Designing a nanobody against a bacterial CsbD-like protein

The target is a bacterial CsbD-like domain-containing protein: MNKDIFQGKWKQLKGEIKQRWADLTDDDIMGIEGKSDKLAGILQEKYGYSREQAEEEVDQFLDLYADESKEKR

The starting binder is a nanobody (VHH): EVQVVESGGGLVQPGGSLRLSCAASGFSSSLRIYAIAWYRQAPGNQHERVAIIFLGGGTLYRDSVKGRFTISRDNAKNTGYLQMNSLKSEDTAVYYCATHLVAKGGPSTSYKYWGQGTQVTVSS

This is the structural model for those sequences.
Amino acid sequence: MNKDIFQGKWKQLKGEIKQRWADLTDDDIMGIEGKSDKLAGILQEKYGYSREQAEEEVDQFLDLYADESKEKR
Amino acid sequence: EVQVVESGGGLVQPGGSLRLSCAASGFSSSLRIYAIAWYRQAPGNQHERVAIIFLGGGTLYRDSVKGRFTISRDNAKNTGYLQMNSLKSEDTAVYYCATHLVAKGGPSTSYKYWGQGTQVTVSS
């Protein structure tokens, strides 16, 4: 199950994704297009994760950016 | 043994300031601290996240502390800081540091380690 909170935070997340997964190229990052399922697919391709591992890694990464309330006011 | 140690709590008057520190140690050199977060809990309430800082420098703040609190980190020291200004009585709580560790390479899950907490009391 993908989370679409990516879209609202995409500009700030691009840099954090590159810090988290240093093997991703700038082209890989652009290919994510702010969609979490595309990040999972790129992690499978570049890191050899299983689908479940990639989805779990993406979910845990995104959970750090989730806020229980209105974090960006 | 991974250790997370908070410091800097205390008693202050409303409008005062405190600086909390969170030092992490005892983890394998294959791991790095990806994120440092501060949580707080007043008696009878649930834990709430106050602020978080990521390795790349990004930060998020709870609305009620935005503009008053500033989170920062010193990656060379594996230490995070929370500068708390313009303190209010509703900021009274035990403040907990959580550190999120990840492997430097390859597939990994995040590991989360908590400190013991430091008391912040803002007396009216």

The site is mostly helical. Target E16, Q19 and R20 form a polar stretch, target F61, L64 and Y65 offer a hydrophobic surface, and target Y49 lies in a loop. Numbering is sequential along each chain, with no antibody scheme, and residues belong to the binder unless marked as the target's. All structures and outcomes here come from prediction, not from measurement. Each mutant is made from the working design, the best so far, and compared with it.

The first mutant combines I52P and F54Y in CDR2, and predicted binding is weaker. In the starting design, I52 rests against target L64, and F54 against target E16, L64 and Y65. The mutant cannot be placed reliably on the target. Proline may distort the backbone leading into the loop, but the two edits cannot be separated.

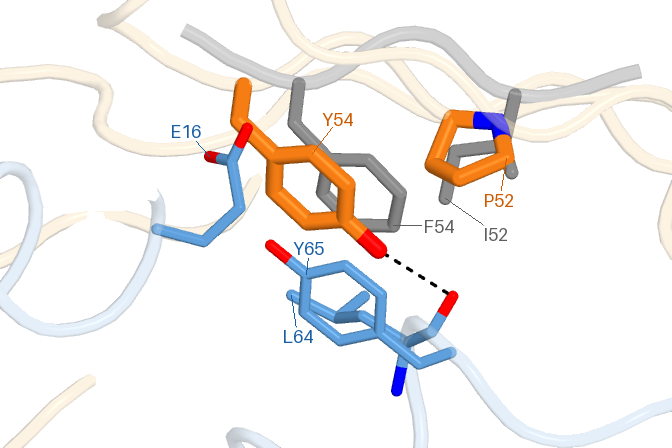
I52P and F54Y are shown with target E16, L64 and Y65, with old side chains in gray, new ones in orange and target residues in blue. These views use one predicted model apiece and draw its polar contacts as dashes; the description keeps to bonds found in a majority of the models.

V102Q with P107I, both in CDR3, comes out behind in the prediction. V102 originally lies against target R20, and P107 against target Y49. The mutant has no trustworthy pose, so lost nonpolar contact and a loop loosened by removing proline are only possible explanations.

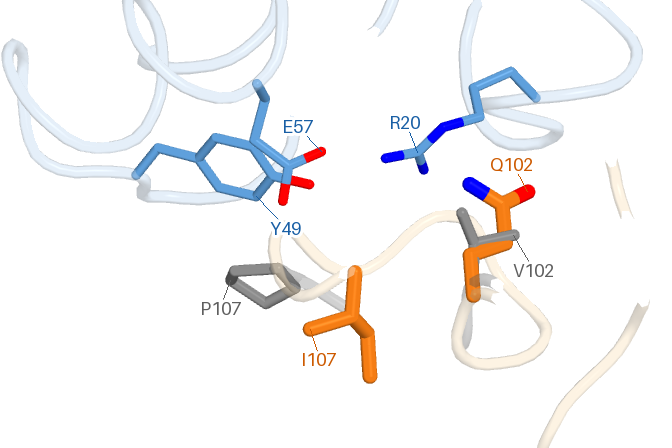
V102Q and P107I are laid onto the earlier design's pose, beside target R20, Y49 and E57.

G58L, in CDR2, is predicted to boost binding. Glycine offers only a backbone hydrogen bond to target E16. Leucine keeps that bond and adds side-chain contact with target E16 and Y65, while neighboring G57 gains its own backbone bond to target E16. The leucine probably covers unused surface and steadies the loop around the glutamate. This mutant becomes the working design.

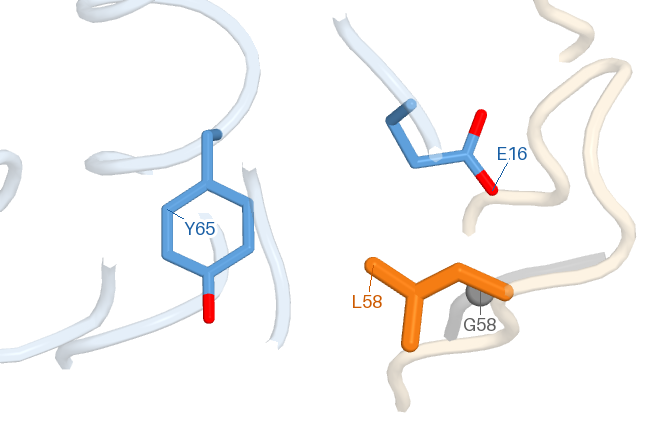
G58L is shown beside target E16 and Y65.

For V102E in CDR3, the predicted effect is negative. Like valine, glutamate lies against target R20, and it adds a salt bridge to it. The contacts alone do not explain the loss. One possibility is that the bridge fails to repay the cost of stripping water from the carboxylate.

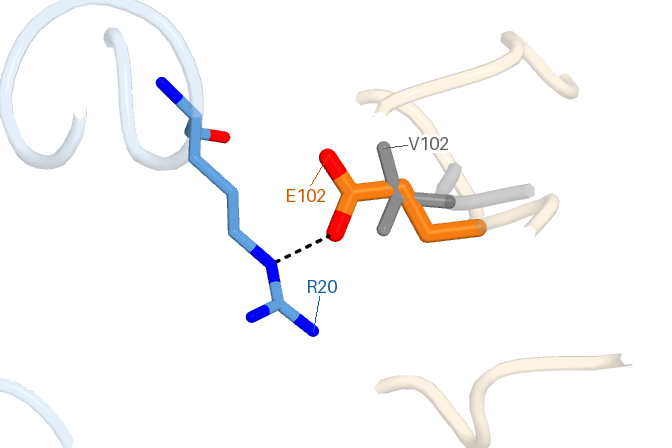
V102E is shown beside target R20.

The CDR2 mutant F54M is expected to be a weaker binder. Methionine reaches target E16, L64 and Y65 just as phenylalanine does, but framework residue R49 loses its packing and salt bridge with target D67. A flexible chain may seat the binder less precisely than a flat, rigid ring.

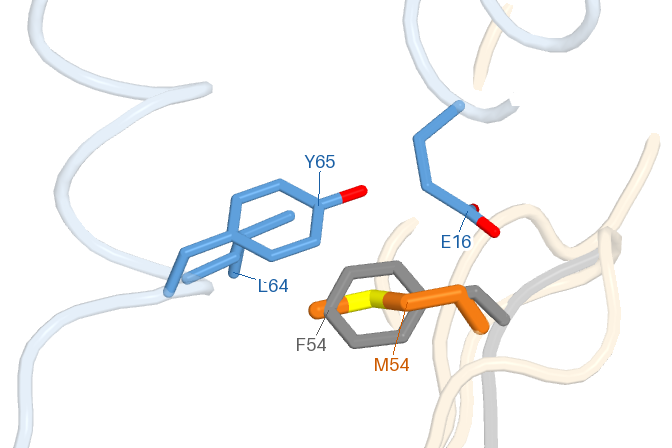
F54M is shown with target E16, L64 and Y65.

With F54R at the same position, predicted binding is much weaker. No dependable pose emerges. A likely reason is that arginine brings a strongly hydrated charge to the place where the ring meets the nonpolar surfaces of target L64 and Y65, a cost that nearby target E16 apparently cannot offset.

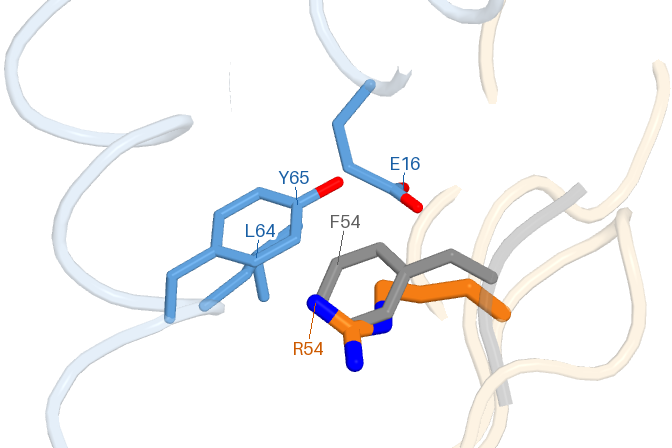
F54R is shown with target E16, L64 and Y65.

Pairing L31Y in CDR1 with F54Y in CDR2 is predicted to diminish binding. Position 31 has no consistent target contact before or after. Y54 keeps the ring's contacts and adds a hydrogen bond to the backbone of target L64, and S108 gains a backbone bond to target R20. However, R49 loses its salt bridge to target D67, and G57 its bond to target E16. The hydroxyl may shift the binder, although an indirect effect of L31Y is also possible.

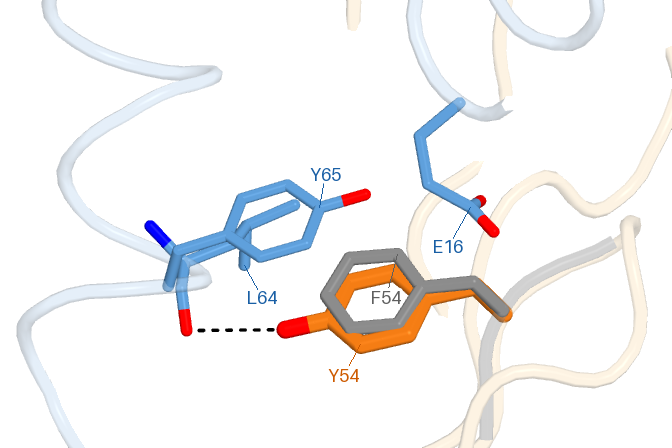
F54Y is shown with target E16, L64 and Y65.

L58T in CDR2 with G105R in CDR3 leaves predicted binding about the same. Threonine retains the backbone bond and packing with target E16, and trades contact with target Y65 for a side-chain hydrogen bond to the glutamate. These changes may cancel. Neither residue at 105 engages the target steadily. The working design keeps L58 and G105.

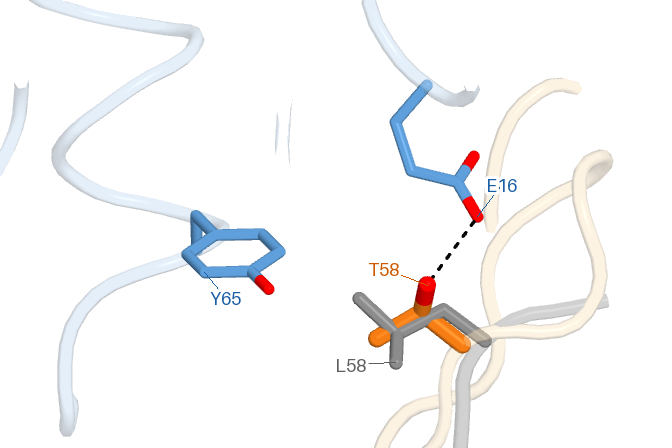
L58T is shown beside target E16 and Y65.

The mutant carrying G56H in CDR2 and V102E in CDR3 comes out far behind in the prediction. In the working design, the G56 backbone bonds to target E16 and V102 touches target R20, whereas the mutant's placement is uncertain. V102E is already unfavorable alone, and the larger drop suggests that histidine adds a penalty, perhaps by straining a turn suited to glycine.

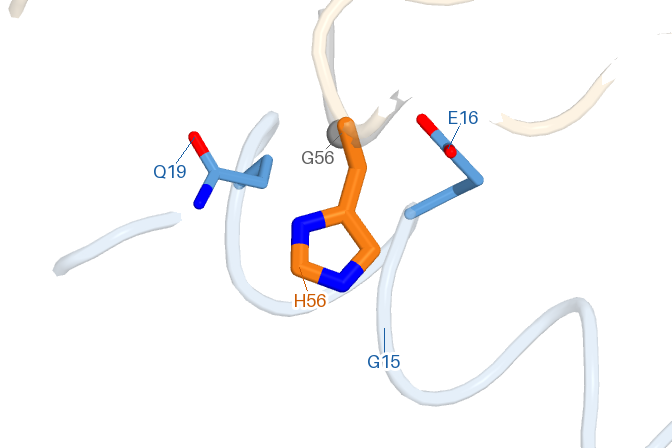
G56H is shown with target G15, E16 and Q19.

For G56Y with Y61R, both in CDR2, the predicted effect is negative. The edits replace the glycine bonded to target E16 and a tyrosine with no lasting target contact. The modelled complex is too uncertain to show new contacts or to say which edit matters.

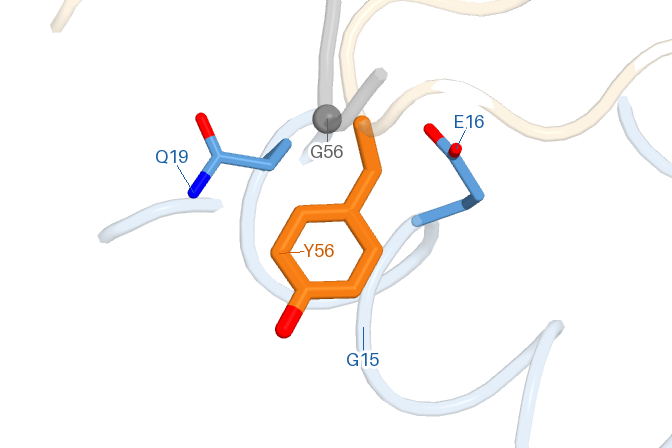
G56Y is shown with target G15, E16 and Q19.

F54V, in CDR2, gives weaker predicted binding. Valine still touches target E16 and Y65 but no longer reaches target L64. The backbone bonds from G57 and L58 to target E16 disappear, as does the salt bridge from R49 to target D67. The full ring thus seems both to span the hydrophobic patch and to position the surrounding loop.

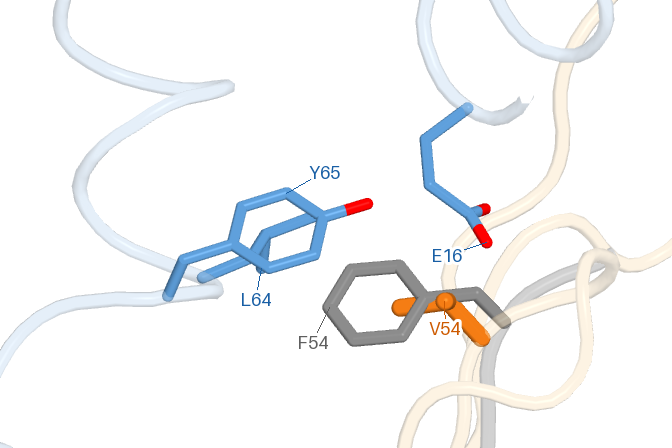
F54V is shown with target E16, L64 and Y65.

A mutant with R32S in CDR1 and S108N in CDR3 is expected to be a weaker binder. R32 hydrogen-bonds to the backbone of target Q19, while the short serine finds no stable partner. At 108, asparagine keeps the backbone bond to target Y49, bonds to the backbone of target R20 in place of serine's bond to that residue, and adds contact with target W21 and Y47. Losing arginine's reach plausibly outweighs these gains, though neither edit is tested alone.

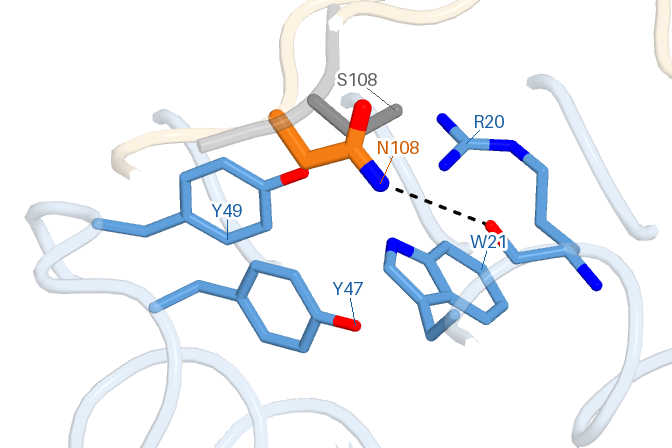
S108N is shown with target R20, W21, Y47 and Y49.

G56Y on its own is predicted to diminish binding. Tyrosine preserves the backbone bond to target E16 and lies against target G15, E16 and Q19. L55 and S108 also gain backbone bonds, to target E16 and R20 respectively. Yet R49 loses its packing and salt bridge with target D67. Bulk at 56 may strain the turn or tilt the binder, so that local gains come at a price elsewhere.

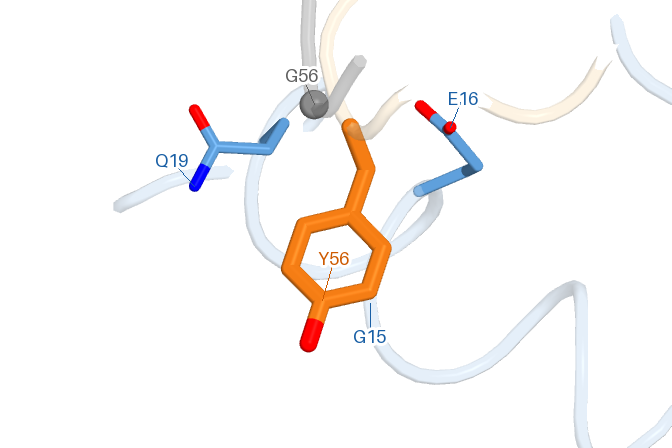
G56Y is shown beside target G15, E16 and Q19.

The predicted effect of Y34L, in CDR1, is roughly neutral. Tyrosine touches target R20 and L64, and leucine touches target R20 and F61. Hydrogen bonds from S108 to target Y49 and from S110 to target Q60 are lost. Position 34 appears to manage without a hydroxyl, but the edit is not carried forward.

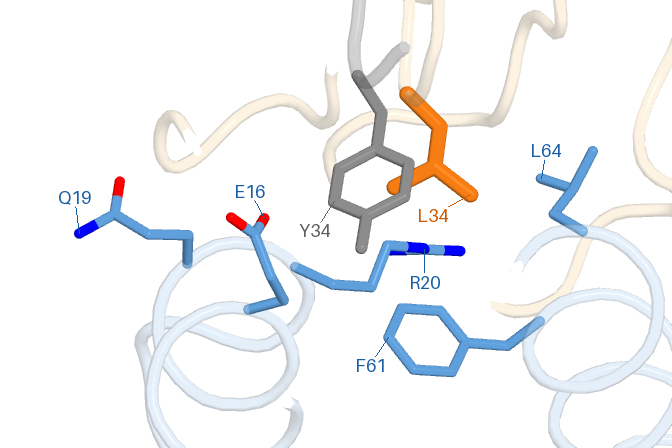
Y34L is shown with target E16, Q19, R20, F61 and L64.

With Y34F in CDR1 and T109R in CDR3, predicted binding is much stronger. Phenylalanine keeps tyrosine's contacts with target R20 and L64 and extends them to target E16, Q19 and F61. S108 gains a backbone bond to target R20. Position 109 only grazes target R20 and E57 either way, and loses a faint contact with target Y49. The contacts suggest that the ring settles more snugly without its hydroxyl, but R109 may contribute too, for instance through attraction to target E57. Both edits join G58L in the working design.

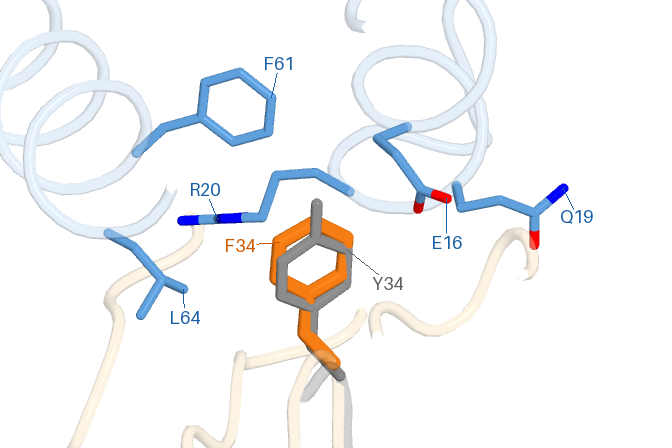
Y34F is shown with target E16, Q19, R20, F61 and L64.

F34Y in CDR1 with L58V in CDR2 comes out far behind in the prediction. The restored tyrosine hydrogen-bonds to target E16, but its packing shrinks to target R20 and F61. Valine still touches target E16 but gives up leucine's backbone bond to it, along with contacts to target Q12 and Y65. Both positions lose packing, so either or both could account for the drop.

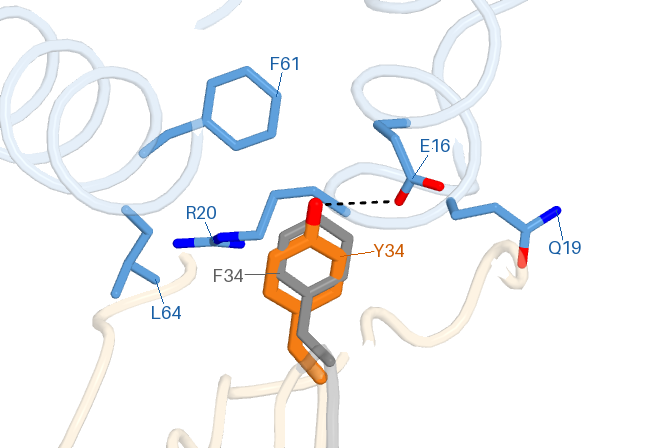
F34Y is shown with target E16, Q19, R20, F61 and L64.

The best design overall carries Y34F, G58L and T109R. It is expected to be a much stronger binder than the starting nanobody, and its interface is modelled with moderate confidence.

Its sequence is: EVQVVESGGGLVQPGGSLRLSCAASGFSSSLRIFAIAWYRQAPGNQHERVAIIFLGGLTLYRDSVKGRFTISRDNAKNTGYLQMNSLKSEDTAVYYCATHLVAKGGPSRSYKYWGQGTQVTVSS

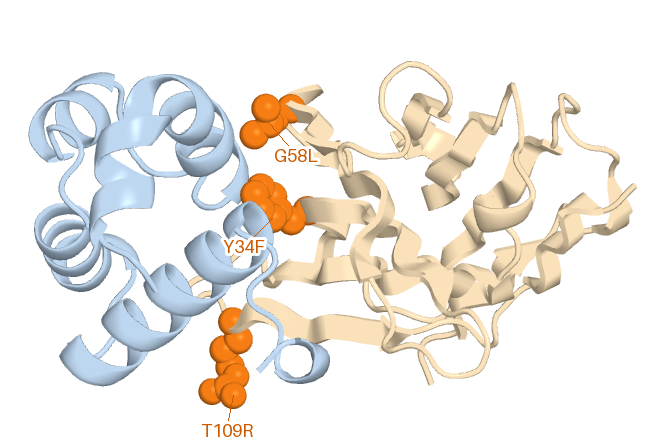
The whole final complex is shown with the target in pale blue, the binder in pale orange and side chains that differ from the start as orange spheres.

Against this target, the predictions favor plain aromatic rings at binder positions 34 and 54. F34 spans the polar stretch and target F61 and L64, while F54 covers target E16, L64 and Y65, flanked by I52 and L60. They also favor a CDR2 loop that offers its backbone at 56 to 58 to target E16, with glycine at 56 and leucine at 58, where threonine may also serve. Around this core, the favored design keeps R32 reaching the backbone of target Q19 and R20, R49 paired with target D67, and valine at 102 against target R20. P107 and S108 meet target Y49, and S110 bonds to target E57 and Q60. R109 stays as well, although its own contribution is unknown.

The predictions disfavor a smaller, more flexible or especially a positively charged residue at 54, bulky rings at 56, and glutamate at 102. An added hydrogen bond or salt bridge does not by itself ensure stronger predicted binding. The designs that come out ahead extend nonpolar packing while leaving the existing polar contacts in place.